These notes follow a minibinder designed against an SF0329 family protein from Clostridioides.

Target sequence: MVNKNGFFNEFDFYEAVNICLNISIEDAIKSYNILVKSLVMLDKRLGKRRLKNIYEDIEKENNLVKKFYNIRVESENMILKKNA

Starting binder, the first template: MSEAERAIYAFFHMLEQLPKKQARKAVKVLLSAFNPDYSEEDFDKLSDEELFELAIRVFGRFSDSPFVDRFIKKFR

In silico complex, binder last:
């Protein structure tokens, strides 16, 4: 019922960016902070191999995370298939 | 510089690494997430400069900062 992403304010945004700068990509991908998960999709340290791996489970993610993931995939011109 | 300023610089640096189309999409998604009365489509009529200036104002209160001027020039 209650969606996980709620409303964000600017302090939620500042916190999320700082977390992204100070943790590993692996920890950011697994974060419980929806904004951190969303922002890490734009981080170039997260390469195409990991983007392909994330594709397997992306539909289970919050809509904000999915939107940022799709933006990143589009920017990389990737073609994604679940069955390789 | 403040923690907020650092965060804003880092975020817009990430956006600069994207093609403008995707950077614009990312900004619209975030602005919609901060205000439930707006959808991504509500921002479609803004120019790139207007959109990024709005985002800077919303995310970090840099309206008087030289950062805003330099960043906007990069997106012209």
């Amino acid at each position: 019922m209650v969606n996980k992403n709620g409303f964000f304010n600017e302090f939620d945004f500042y916190e999320a960016v700082n977390i992204c700068l100070n943790i590993s990509i692996e920890d950011a991908i697994k974060s419980y902070n929806i904004l951190v998960k969303s922002l890490v999709m734009l981080d170039k340290r997260l390469g195409k191999r990991r983007l392909k791996n994330i594709y397997e489970d992306i539909e289970k993610e919050n809509n904000l995370v999915k939107k940022f993931y799709n933006i990143r995939v589009e920017s990389e011109n990737m073609i994604l298939k679940k069955n390789a | 510089m403040s923690e907020a300023e650092r965060a804003i610089y880092a975020f817009f640096h990430m956006l600069e690494q994207l093609p403008k189309k995707q950077a614009r999409k990312a900004v619209k998604v975030l602005l919609s997430a901060f205000n439930p009365d707006y959808s991504e489509e509500d921002f479609d009529k803004l120019s790139d400069e207007e959109l990024f200036e709005l985002a800077i104002r919303v995310f970090g209160r840099f309206s008087d900062s030289p950062f805003v001027d330099r960043f906007i020039k990069k997106f012209r």

Every structure and every binding outcome below was computed, not measured in a laboratory.

The first variant was L18F/R61L. On the binder, L18 sat in the loop after helix 1, lightly touching the target's L42 and S75, while R61, in a loop near the C-terminal end, had only a slight contact with the target's E10. The variant was evaluated, and this binder was predicted to bind about as strongly as the template, which therefore stayed unchanged. F18 now lay against L42, K44, R72 and S75, but L61 had no lasting contact with the target. Two nearby contacts also went, M14 with D43 and P19 with S75, and these losses may have offset what the larger ring gained.

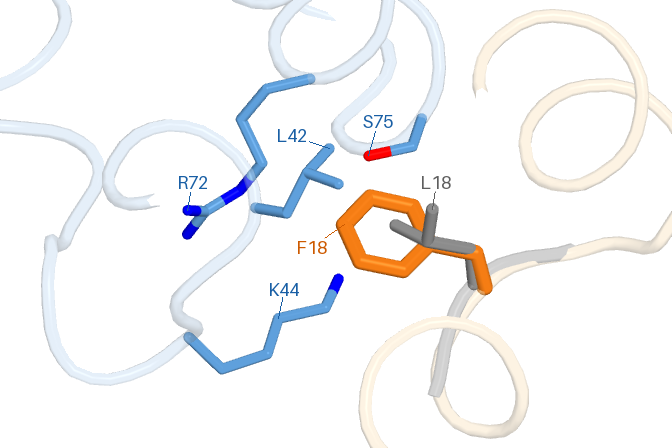
Close-up of L18F, with the old side chain in gray, the new one in orange and target residues L42, K44, R72 and S75 in blue. Here and below, any dashes link polar atoms that lie close in one sampled model; some don't hold up in repeat predictions, and the text doesn't count them.

Next came F11R/M14I, both on helix 1 of the binder. F11 rested on the target's F13 and L39, and M14 on L42 and D43. With this variant, predicted affinity decreased relative to the template, which was kept. R11 made only passing contact with F13 and V17, and I14 held L42 but let go of D43. A charged arginine is a poor replacement for an aromatic ring beside nonpolar residues, which probably contributed, though the pair was not separated.

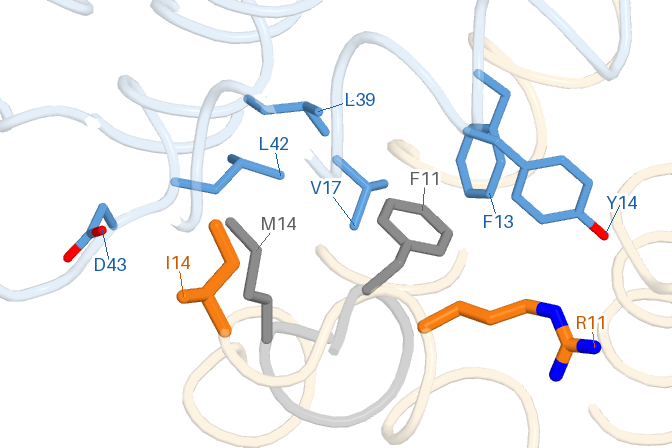
Close-up of F11R and M14I, with target residues F13, Y14, V17, L39, L42 and D43.

The Q22S/L30M variant changed two residues of helix 2. Q22 touched the target's I71, E74 and S75, and L30 touched F68. The interface was predicted to bind about as well as before, so the template stood. S22 kept only faint contact with I71 and S75, whereas M30 reached F8 and F13 as well as F68. The longer nonpolar side chain at 30 may have made up for the shorter one at 22.

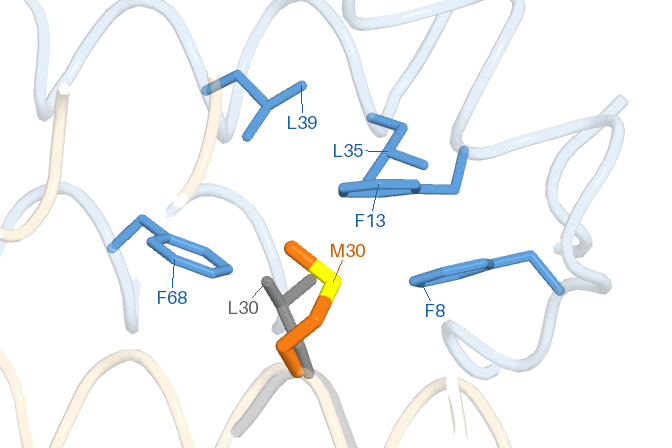
Close-up of L30M, with target residues F8, F13, L35, L39 and F68.

S65A followed, in a loop near the C-terminus where S65 had no lasting contact with the target. The effect of the edit on predicted binding was neutral, and the template did not change. A65 did not touch the target either. The hydrogen bond from the backbone of the binder's F59 to the target's Y14 disappeared from the model, yet the prediction hardly moved. Swapping one small side chain for another away from the interface would be expected to matter little.

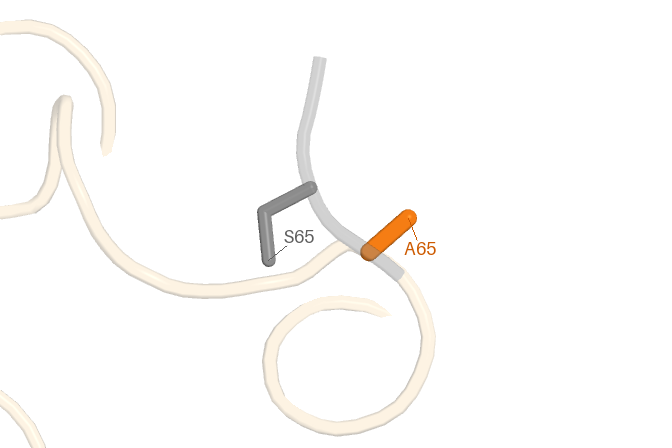
Close-up of S65A, where no target residue is close enough to be drawn.

F34Q tested the end of helix 2, where F34 lay across the target's F8, N9, E10 and F13. The predicted binding verdict was steady, and the template was retained. Q34 touched only F8, while the binder's F59 picked up a contact with F8. That new contact may have compensated in part, but the contacts alone do not fully explain how so large a ring could be lost at so little cost.

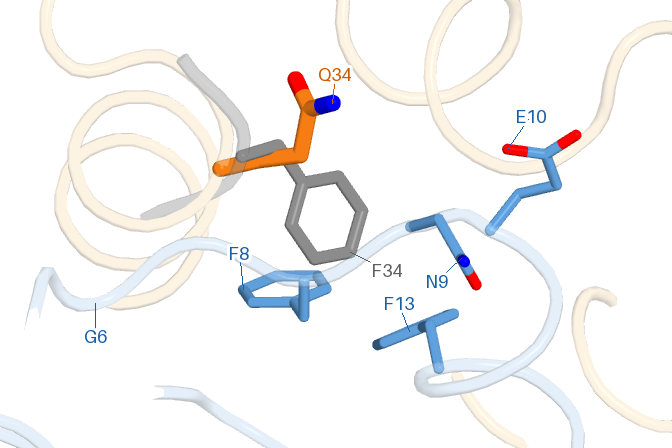
Close-up of F34Q, with target residues G6, F8, N9, E10 and F13.

V29I was a conservative edit in the middle of helix 2, where V29 sat against the target's K67 and F68. Once it was adopted, the binder was predicted to bind the target about as before, so the template remained in place. I29 kept both contacts and added I71. The two side chains are both nonpolar and differ by a single carbon, so a small effect is unsurprising.

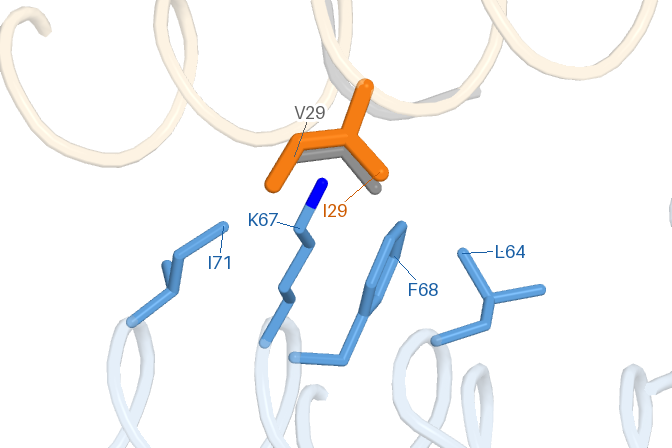
Close-up of V29I, with target residues L64, K67, F68 and I71.

L15I/A26N paired a helix 1 edit with a helix 2 edit. L15 only brushed the target's L42, and A26 rested on F68. The variant was evaluated, and this binder was predicted to bind far more weakly than the template, which was kept. I15 touched L42 just as lightly as L15 had. N26 actually gained contacts, reaching L42 and I71 as well as F68. More contact is not always better: a polar amide placed among nonpolar residues is a likely part of the problem, although L15I was never tested apart from it.

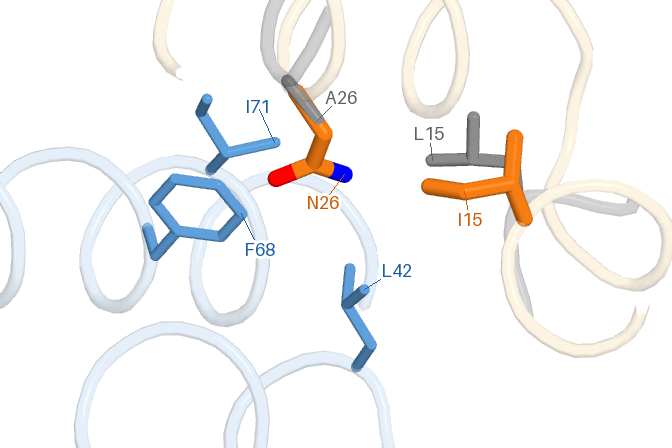
Close-up of A26N and L15I, with target residues L42, F68 and I71.

A26L/F34G returned to two helix 2 positions. In the template, A26 touched the target's F68, and F34 covered F8, N9, E10 and F13. Predicted affinity was about matched to the template, which again stayed as it was. L26 reached L42, F68 and I71, the same three residues as N26 but with a nonpolar side chain. G34, having no side chain to offer, kept only slight contact with G6 and F8. The gain at 26 may have balanced the loss at 34.

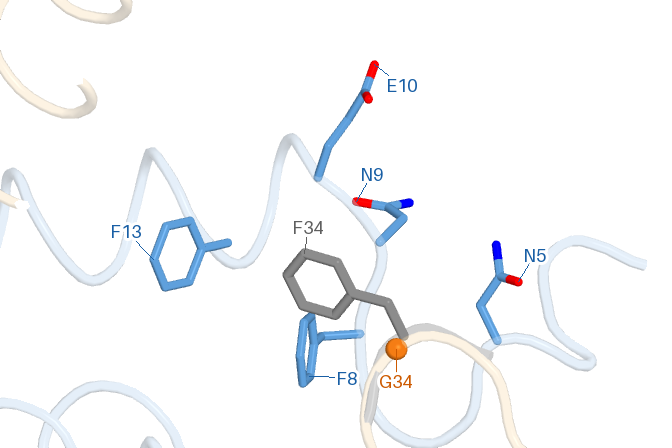
Close-up of F34G, with target residues N5, F8, N9, E10 and F13.

E40D shortened an acidic side chain on helix 3, where E40 formed a salt bridge with the target's K67. The interface was predicted to bind no differently, to within a small margin, and the template was unchanged. D40 no longer touched K67 in the model. It did keep its negative charge, which may still have favored the nearby lysine from a distance.

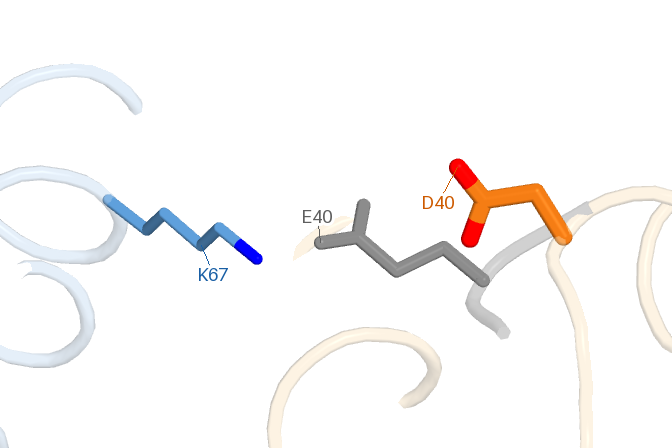
Close-up of E40D, with target residue K67.

F59L altered helix 4, where F59 lay against the target's F13 and its backbone hydrogen-bonded to Y14. The effect on predicted binding was favorable, and F59L was carried forward in the new template. L59 kept both interactions, and the backbone of the binder's A33 gained a hydrogen bond with the backbone of F8. That bond had also appeared in variants that did not improve, so it is not a sufficient explanation. Leucine is smaller than phenylalanine but still nonpolar, and may simply have fitted better beside F13.

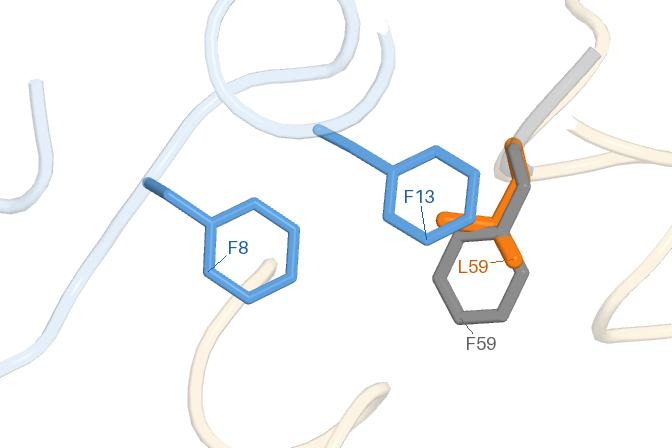
Close-up of F59L, with target residues F8 and F13.

On this template, F11A/M14L went back to helix 1. F11 still touched the target's F13 and L39, and M14 still touched L42 and D43. The predicted binding verdict worsened, and the F59L template was kept. A11 held F13 but lost L39, L14 held D43 but lost L42, and the binder's R61 moved off E10. Alanine offers much less nonpolar surface than phenylalanine, a plausible contributor, but the two edits cannot be judged separately.

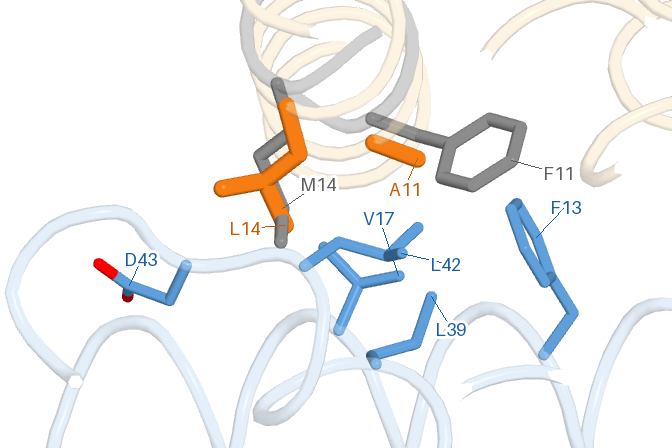
Close-up of M14L and F11A, with target residues F13, V17, L39, L42 and D43.

Q22S/F34M combined two helix 2 edits. Q22 touched the target's I71, E74 and S75, while F34 touched F8, N9 and E10. Once the variant was adopted, the binder was predicted to bind the target more tightly, and both edits joined F59L in the template. S22 retained only light contact with I71 and S75, but M34 kept all three of its predecessor's neighbors. Methionine is flexible and nonpolar, so it could plausibly replace the ring there. Which edit brought the gain remains unknown.

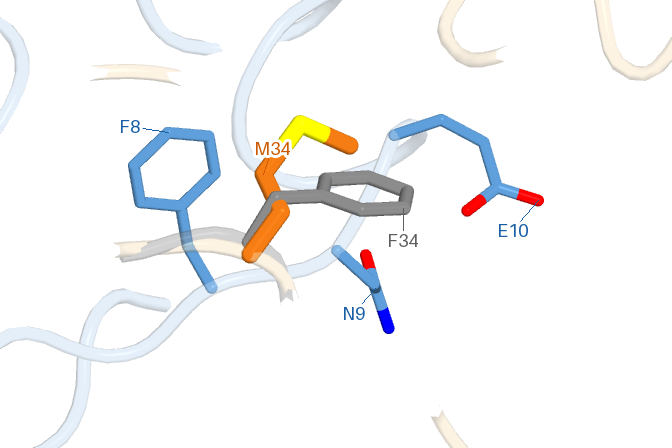
Close-up of F34M, with target residues F8, N9 and E10.

F75Y added a hydroxyl group near the C-terminus, on helix 5, where F75 touched the target's F8 and N9. This binder was evaluated and predicted to bind about as strongly as the template, which was retained. Y75 lost its contact with the target, while the binder's F62 gained one with F11. The exchange may have roughly balanced out.

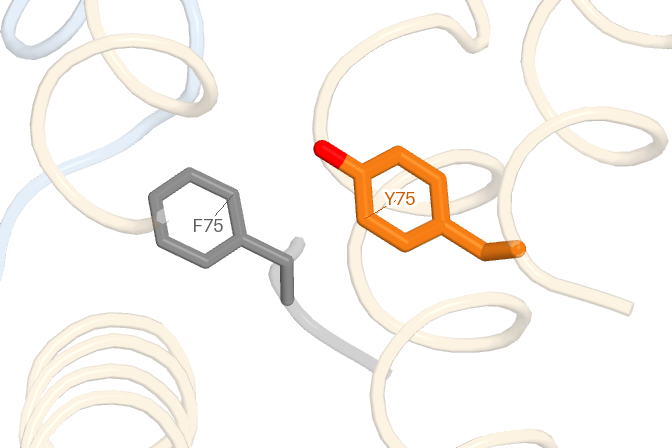
Close-up of F75Y, with the old binder laid onto the new pose and no target residue close enough to be drawn.

L18A/P36V changed two loop residues. L18 lightly touched the target's L42, R72 and S75, and P36 rested on F7. Predicted affinity decreased relative to the template, which was kept. Neither A18 nor V36 held a lasting contact with the target, although F62 gained contacts with E10 and F11. Lost nonpolar contact is the likely reason, with the share of each edit unresolved.

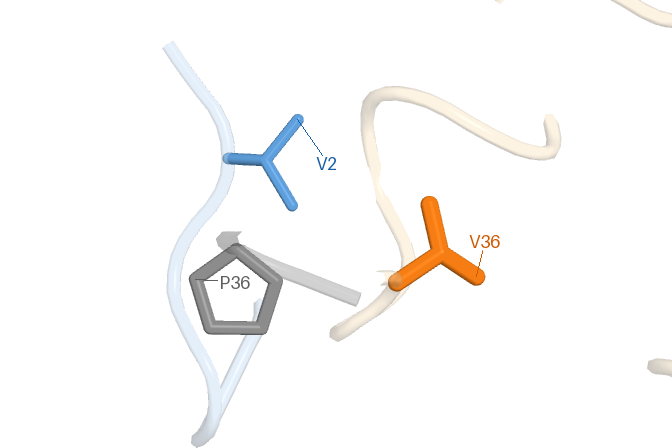
Close-up of P36V, with the old binder laid onto the new pose and target residue V2.

E40Q returned to the salt bridge between the binder's E40 and the target's K67. The interface was predicted to bind worse, so E40 stayed in the template. Q40 made no lasting contact with K67. E40D had lost the modelled contact too, but had kept the charge; glutamine is neutral, which probably explains the difference.

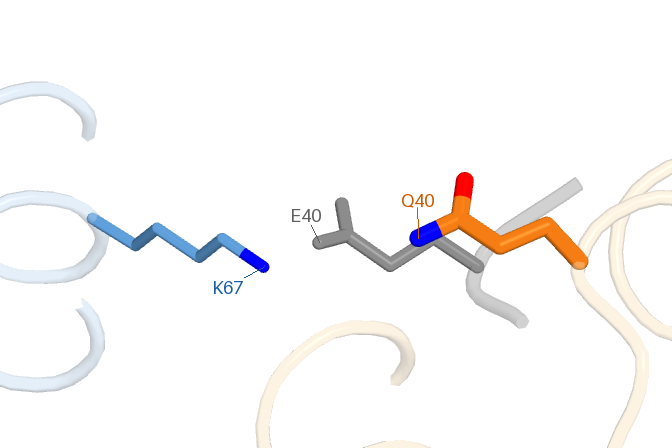
Close-up of E40Q, with target residue K67.

A7S/F11L changed two helix 1 residues. A7 touched the target's F13, Y14 and V17, and F11 touched F13 and L39. The effect on predicted binding was favorable, and both edits entered the template. S7 kept all three contacts. L11 kept F13 but lost L39, and M14 let go of L42, so the contact list does not account for the gain. Leucine may have suited this nonpolar spot better than the bulkier ring, but the edits were not separated.

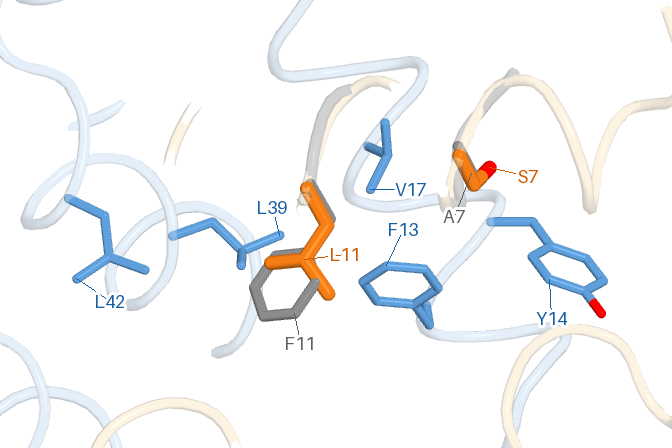
Close-up of A7S and F11L, with target residues F13, Y14, V17, L39 and L42.

That template, carrying A7S/F11L/Q22S/F34M/F59L, was the best design overall, with predicted binding far stronger than the starting binder's.

Final binder sequence: MSEAERSIYALFHMLEQLPKKSARKAVKVLLSAMNPDYSEEDFDKLSDEELFELAIRVLGRFSDSPFVDRFIKKFR

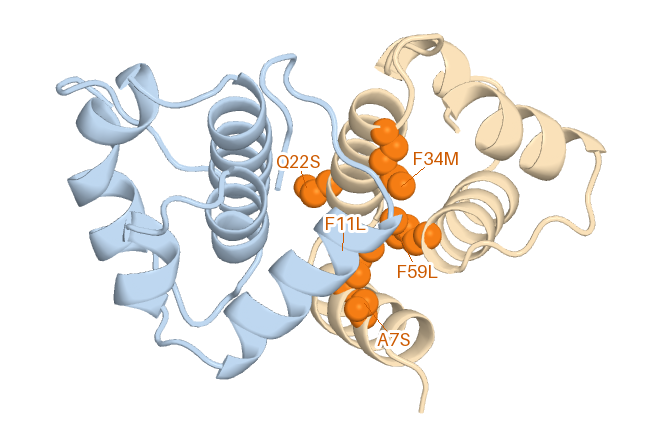
The whole final complex, with the target in pale blue, the binder in pale orange and the side chains that differ from the start as orange spheres.

What does this target want from a binder? The predictions favor a mostly nonpolar face with charges at selected points. Around the target's F13, they favor leucine at 59, the clearest single improvement, and probably a mid-sized nonpolar residue at 11, where arginine and alanine both appeared in weaker pairs. Position 7 should stay small. Position 26, facing F68, accepted leucine alongside F34G, but asparagine appeared in the worst pair, so polar groups are best avoided there. Position 29 accepts valine or isoleucine.

Position 34, near F8, is forgiving: glutamine was tolerated, as was glycine alongside A26L, and methionine belonged to an improving pair. Serine at 22 also seems acceptable. At 40, opposite K67, keep a negative charge. K25, which forms a salt bridge with E74 in the final model, was never varied, so its importance is untested. It is safer to keep L18 and P36 than to trim both, and to leave M14 alone until its edits are tested singly. Finally, a longer contact list did not reliably mean stronger predicted binding, so the chemistry of each contact deserves as much attention as the count.